# Nanobody variants against a halobacterial ester cyclase

The target was an ester cyclase from Halobacteria.

Target sequence: MAQASTDTEQLLSEYANMWNEREYAKIPDLVSESFVIYDPAAPGGVARGRDGLEQFMRGIVSGFPDFHVTVLDTLSSEDKVMYEGRLSMTHEGEFDGIPPTGKKVELRYMGIIEIADGKVQQHRVYFNQLEALEQLGLTED

Starting nanobody, numbered sequentially along the chain: QLQLVESGGGLVQAGGSMRLSCAASRNIGTAEVGWHRQAPGKQRELVAKIFKDDTDYADSVKGRFTISRDNTKNTVYLQMNSLKVEDTAVYYCAAYFYFLMREYWGQGTQVTVSS

Co-folded model of the target and the binder:
Amino acid sequence: MAQASTDTEQLLSEYANMWNEREYAKIPDLVSESFVIYDPAAPGGVARGRDGLEQFMRGIVSGFPDFHVTVLDTLSSEDKVMYEGRLSMTHEGEFDGIPPTGKKVELRYMGIIEIADGKVQQHRVYFNQLEALEQLGLTED
Amino acid sequence: QLQLVESGGGLVQAGGSMRLSCAASRNIGTAEVGWHRQAPGKQRELVAKIFKDDTDYADSVKGRFTISRDNTKNTVYLQMNSLKVEDTAVYYCAAYFYFLMREYWGQGTQVTVSS
């Protein structure tokens, strides 16, 4: 129990660092072949597999080259970590067909990773999408 | 502002073929793109849609129509084969962007199938 909780929190740390450092070569080491991420920023809300994850990460970084996440708090069990995070990024490239706005986004958000065989098998992301769109200047009246 | 422009419509005899194009003013590779049609006096109906590698079709057109895309041209196509008089309608392209939570529509192109 304590060893599994320590291992799961360490995996979250390495996974977050992979995103922050654009360490795509670590994807096979950190996520399973059956990996799925549910994220409102993904096309259709979901990206599947290792290749799907890499494509999604590259899309985010292409639109927001300074993308960065900070883990603020965690609650973990043997096979999952729930976390609160903060993301910061600046819209300097095309994202989801939207030309760069130059606007900064800073959001608190929540997520969960589920772990099997020492790898992330599922990642679920929750954030206030209206808040993100408002910060980007993309809401309608 | 995204603009969608349909082309390729016109008059065709029953049994014939026609290819519609939907050209977008920006990248639509992350959008769910659908073809809809509206026959005179009827409600608009979804005909086909494409999202990533997934396609879906209305029962009335399965086996006859094929939706496809060319992301290098920001264009989605509807290949219509074995056309029937009941396929006569104005055909519209629509693109839905999941992150924006917003749908854009073209102005439509007329397809008329004569017997």

All structures and binding changes described here were computed predictions, not laboratory measurements.

## 1. Positions 99, 100 and 101

This variant changed the binder's CDR3: phenylalanine 99 to leucine, leucine 100 to tryptophan and methionine 101 to asparagine. Phe99 had nestled among target Phe95, Phe127, Leu133 and Leu136, Leu100 against target Ile98 and Leu138, and Met101 against target Gln129. The variant was predicted to engage the target far less tightly than the baseline, here the starting design. It could not be placed reliably, perhaps because the hydrophobic fit was disrupted.

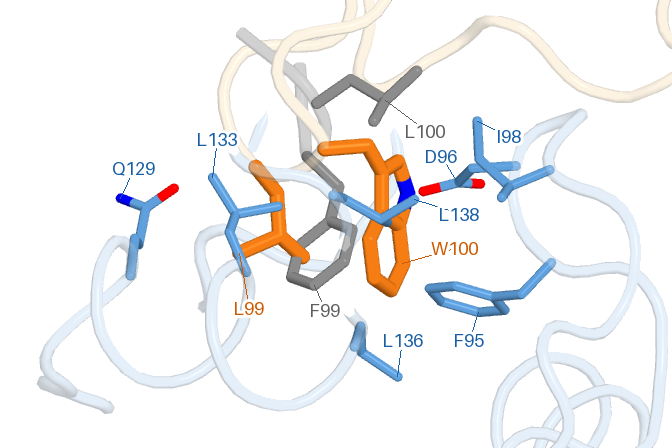
Phenylalanine 99 to leucine and leucine 100 to tryptophan (old side chains gray, new orange), near target Phe95, Ile98 and Leu133 (blue). Only one of the repeated predictions is pictured each time, with dashes for its possible hydrogen bonds; some don't hold up in repeat predictions, and the text doesn't count them.

## 2. Positions 52, 99 and 100

Lysine 52 to phenylalanine accompanied phenylalanine 99 to methionine and leucine 100 to tryptophan. Lys52, in CDR2, had touched target Pro43 and hydrogen-bonded to its backbone. The modelled binder held on far more loosely than the baseline, and its position was uncertain. Altering positions 99 and 100 was again a plausible cause, though not an isolated one.

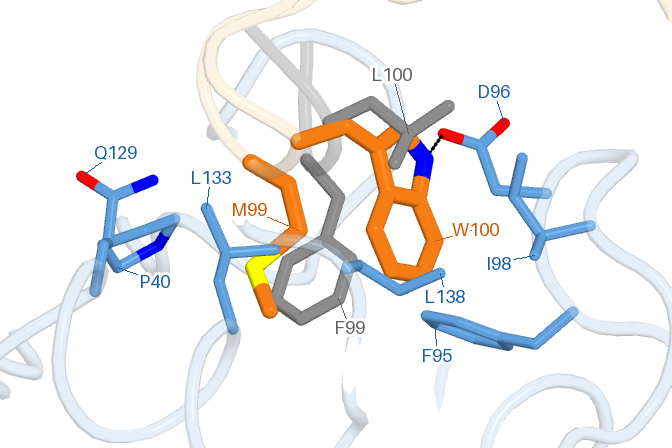
Phenylalanine 99 to methionine and leucine 100 to tryptophan, near target Phe95, Ile98 and Leu138.

## 3. Positions 30, 52 and 98

The mutations were threonine 30 to lysine, lysine 52 to isoleucine and tyrosine 98 to leucine. Thr30, in CDR1, had hydrogen-bonded to target Asp96 and, like Lys52, touched target Pro43; Tyr98 had rested on target Gly44. The nanobody became a far weaker predicted binder, with no dependable binding geometry. Lysine may have been too long to replace threonine, but any of the three could have contributed.

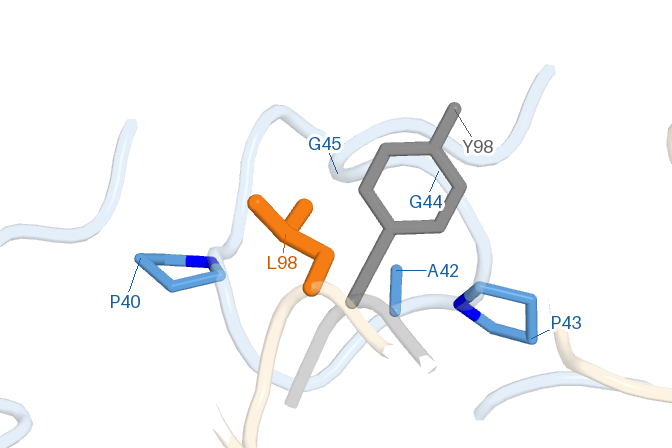
Tyrosine 98 to leucine, near target Pro40, Pro43 and Gly44.

## 4. Position 26

The sole mutation was arginine 26 to lysine in CDR1. Arg26 had hydrogen-bonded to the backbone of target Gly97 and leaned on target Pro99. With lysine in place, predicted binding was far worse than the baseline's. No reliable placement emerged, and the contacts did not explain so large an effect from a mutation that kept the charge.

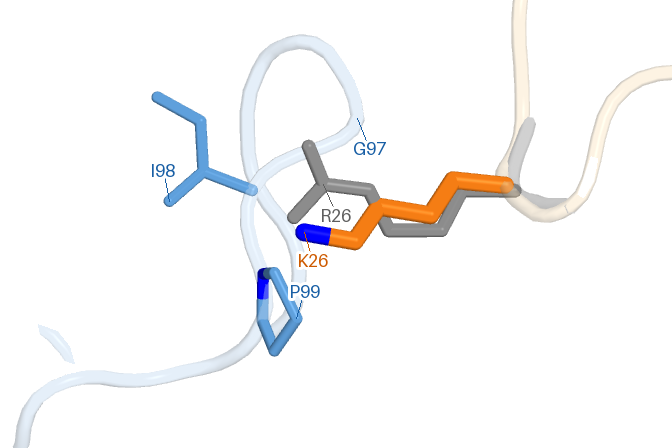
Arginine 26 to lysine, overlaid on the baseline's pose, near target Gly97, Ile98 and Pro99.

## 5. Positions 98 and 100

Tyrosine 98 to histidine and leucine 100 to tyrosine replaced side chains that had met target Gly44 and target Ile98 and Leu138, respectively. This binder was expected to engage the target far less tightly than the baseline. Its contacts could not be established, though an aromatic ring may have been too bulky for leucine's place.

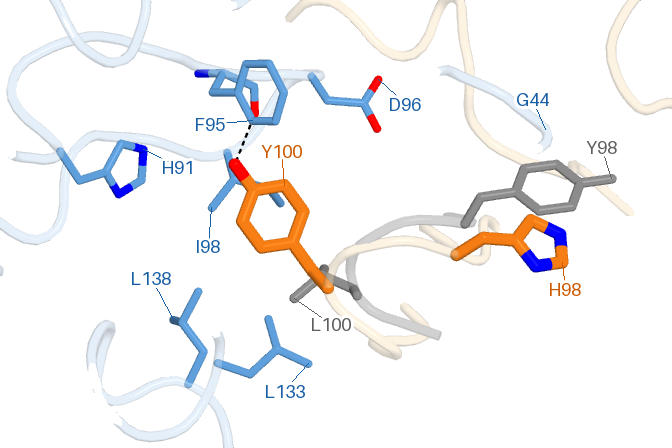
Tyrosine 98 to histidine and leucine 100 to tyrosine, near target Gly44, Ile98 and Leu138.

## 6. Positions 30 and 52

Threonine 30 to arginine and lysine 52 to phenylalanine altered two residues touching target Pro43. Afterwards, the binder's computed hold was far looser than the baseline's. Its orientation was unresolved; bulkier side chains possibly crowded the proline or cost Thr30's hydrogen bond to target Asp96.

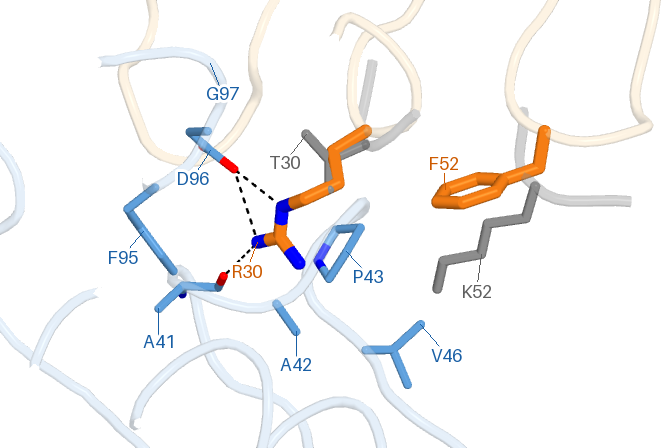
Threonine 30 to arginine and lysine 52 to phenylalanine, near target Pro43 and Asp96.

## 7. Position 51

Phenylalanine 51 to leucine removed a CDR2 ring that had lain against target Pro43 and Gly44. The nanobody became a tighter predicted binder and the new baseline. Leu51 kept the proline contact, and binder Leu100 gained a backbone hydrogen bond to target Asp96. A smaller hydrophobic side chain may have let the loops settle better.

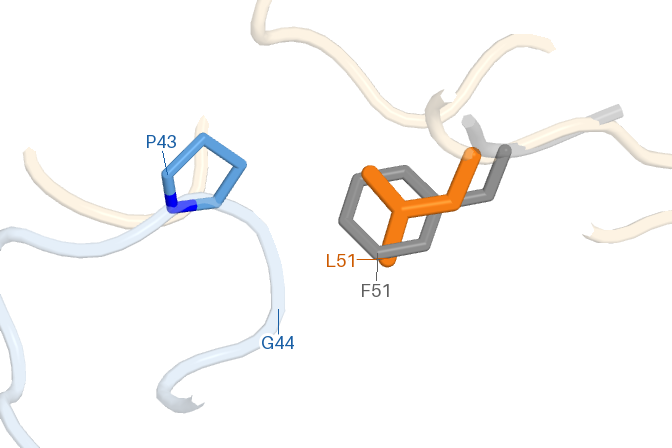
Phenylalanine 51 to leucine, beside target Pro43 and Gly44.

## 8. Positions 97 and 100

This variant paired phenylalanine 97 to tyrosine with leucine 100 to lysine. Phe97 had contacted target Asp96, while Leu100 lay against target Ile98 and Leu138. With both in place, predicted binding was worse than the baseline's. Tyr97 additionally reached target Gly97, but Lys100 lost target Leu138, and binder Arg26, Thr30 and Arg102 lost hydrogen bonds. A charge probably suited that hydrophobic patch poorly.

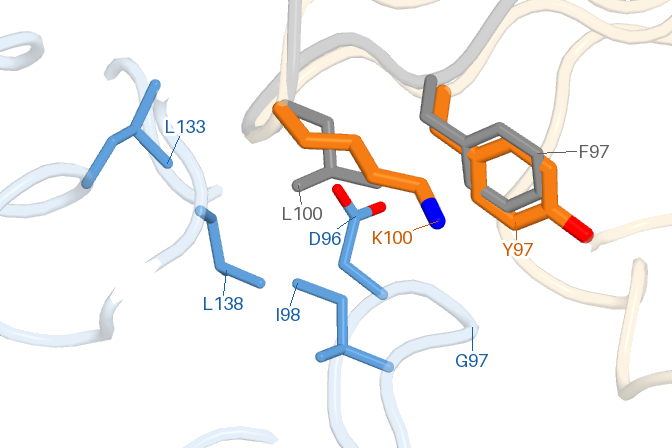
Phenylalanine 97 to tyrosine and leucine 100 to lysine, near target Asp96, Ile98 and Leu138.

## 9. Positions 51 and 100

Leucine 51 to asparagine and leucine 100 to tyrosine replaced the partners of target Pro43 and of target Ile98 and Leu138. The resulting binder was predicted to engage far less tightly than the baseline. Asn51 only grazed target Gly44. Tyr100 added contacts, including a hydrogen bond to the backbone of target Phe95, but binder Phe97 and Phe99 came away from target Asp96. Lost CDR2 packing, displaced CDR3 neighbours or both may have outweighed the gains.

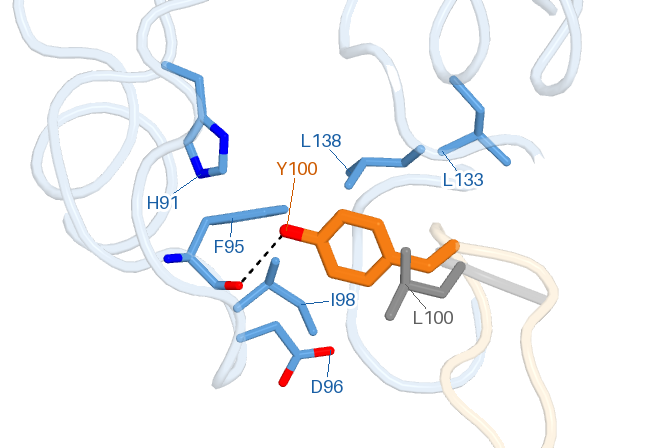
Leucine 100 to tyrosine, near target Phe95, Asp96 and Ile98.

## 10. Positions 26, 98 and 102

The mutations were arginine 26 to phenylalanine, tyrosine 98 to phenylalanine and arginine 102 to histidine. The arginines had hydrogen-bonded to the target backbone at Gly97 and Leu138, respectively, and Tyr98 had touched target Gly44. The modelled binder held on more loosely than the baseline. Phe26 still touched target Gly97 and Phe98 added target Pro43, but His102 found no stable partner. Both arginines' hydrogen bonds disappeared, as did binder Thr30's, which together may explain the decline.

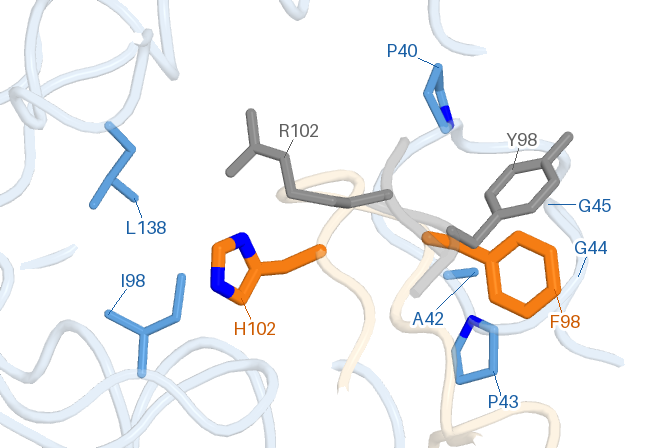
Tyrosine 98 to phenylalanine and arginine 102 to histidine, near target Pro43, Gly44 and Leu138.

## 11. Positions 97 and 102

Phenylalanine 97 to histidine and arginine 102 to lysine changed residues contacting target Asp96 and Leu138, respectively. Predicted binding became neither appreciably tighter nor weaker, so the baseline stayed. His97 hydrogen-bonded to the backbone of target Asp96, and Lys102 rested against target Glu140. Gains and losses across the interface apparently balanced.

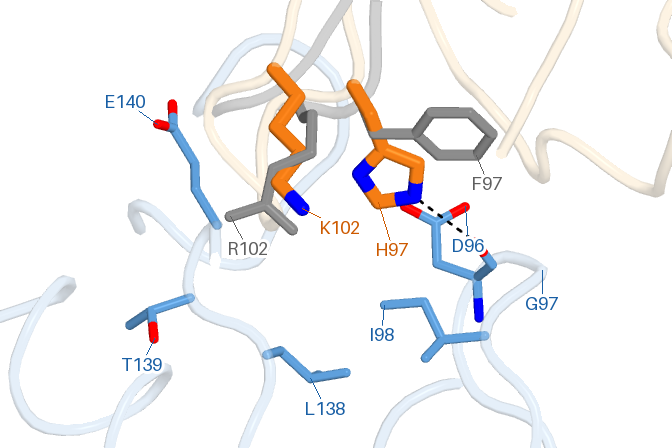
Phenylalanine 97 to histidine and arginine 102 to lysine, near target Asp96, Leu138 and Glu140.

## 12. Positions 26 and 98

Arginine 26 to methionine came with tyrosine 98 to asparagine. Arg26 had hydrogen-bonded to target Gly97; Tyr98 had touched target Gly44 and bonded through its backbone to target Gln129. With these in place, the variant was predicted to bind better and became the baseline. Met26 touched target Gly97 without the hydrogen bond. Asn98 kept tyrosine's contacts, and both it and the backbone of binder Phe99 hydrogen-bonded to the backbone of target Pro40. The short amide plausibly drew CDR3 toward that loop, although it was not tested alone.

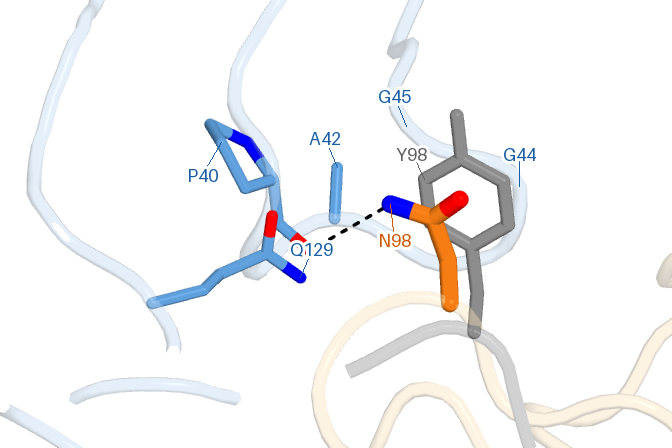
Tyrosine 98 to asparagine, near target Pro40, Gly44 and Gln129.

## 13. Positions 26, 52 and 102

This variant combined methionine 26 to arginine, lysine 52 to leucine and arginine 102 to lysine. Met26 had touched target Gly97, Lys52 by now only brushed target Pro43 and Gln55, and Arg102 had bonded to target Leu138. The binder was computed to engage more tightly than the baseline, and all three mutations were carried forward. Arg26 hydrogen-bonded to the target backbone at Asp96, and Lys102 did so at Leu138 and Glu140, while Leu52 sat against target Pro43. Either the added bonds or the nonpolar packing could have helped.

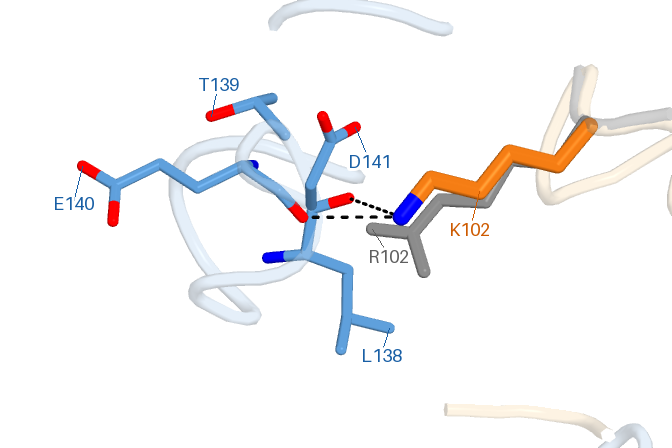
Arginine 102 to lysine, near target Leu138, Thr139 and Glu140.

## 14. Position 51

Leucine 51 to tyrosine replaced a side chain then resting on target Pro43 and Gly44. The binder's predicted hold became far looser than the baseline's, with no trustworthy placement. Given leucine's earlier advantage over phenylalanine, this site likely had little room for a ring.

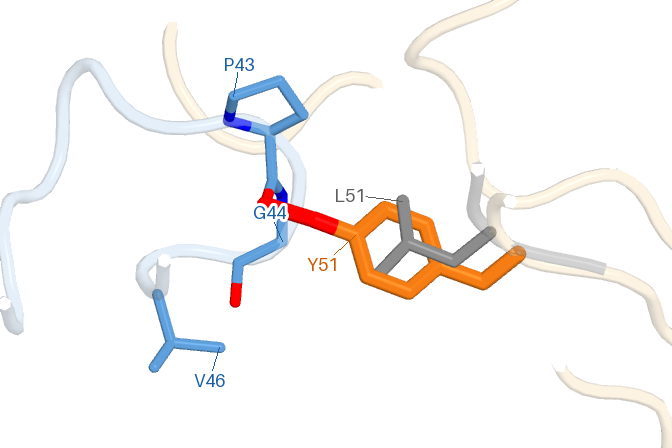
Leucine 51 to tyrosine, near target Pro43, Gly44 and Val46.

## 15. Positions 97 and 98

The mutations were phenylalanine 97 to arginine and asparagine 98 to histidine. Phe97 had touched target Asp96, and Asn98 had hydrogen-bonded to target Pro40. The nanobody became a far weaker predicted binder than the baseline. Arg97 bonded to the backbone of target Asp96, and His98 lay against target Pro40, Gly44 and Gly45. However, the hydrogen bonds to Pro40 vanished and binder Phe99 lost target Phe127, suggesting that CDR3 had been partly unseated.

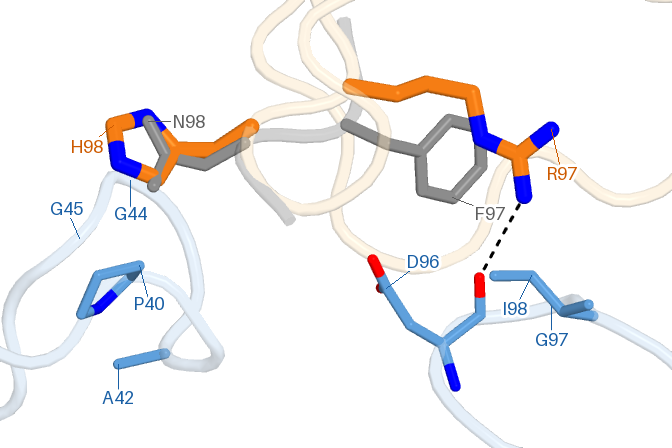
Phenylalanine 97 to arginine and asparagine 98 to histidine, near target Pro40, Gly44 and Asp96.

## The best design and what the predictions favored

Variant 13 was the best overall, with far better predicted binding than the start. Its net mutations were phenylalanine 51 to leucine, lysine 52 to leucine, tyrosine 98 to asparagine and arginine 102 to lysine.

Final sequence: QLQLVESGGGLVQAGGSMRLSCAASRNIGTAEVGWHRQAPGKQRELVAKILLDDTDYADSVKGRFTISRDNTKNTVYLQMNSLKVEDTAVYYCAAYFNFLMKEYWGQGTQVTVSS

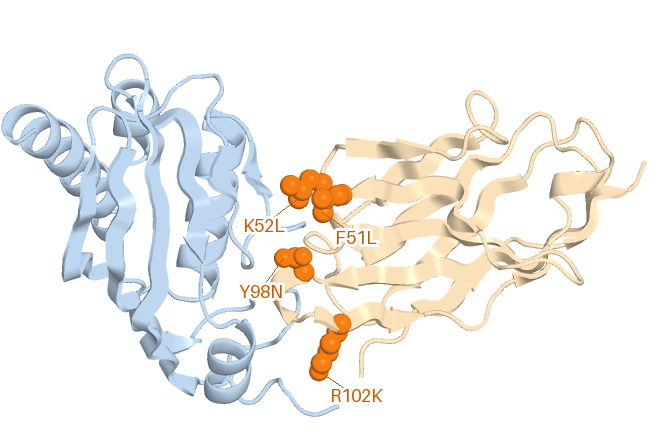
The final complex, with the target pale blue, the binder pale orange and side chains differing from the start as orange spheres.

The predictions favored a hydrophobic CDR3 centre, with binder Phe99 among target Phe95, Phe127, Leu133 and Leu136, and binder Leu100 against target Ile98. Every variant replacing either fared worse, though always alongside other mutations. In CDR2, they favored leucines against target Pro43, most clearly at position 51, where mutations were tested alone.

Around these, the preferred polar side chains reached the target's backbone: binder Asn98 at Pro40, binder Arg26 at Asp96, and binder Lys102 at Leu138 and Glu140. Binder Asn27 and Thr30 hydrogen-bonded to target Glu94 and Asp96.

The clearest things to avoid were aromatic rings at binder position 51 and lysine at 26. Combined mutations also argued, less firmly, against aromatic or charged residues at 100, histidine at 98 and long basic side chains at 30.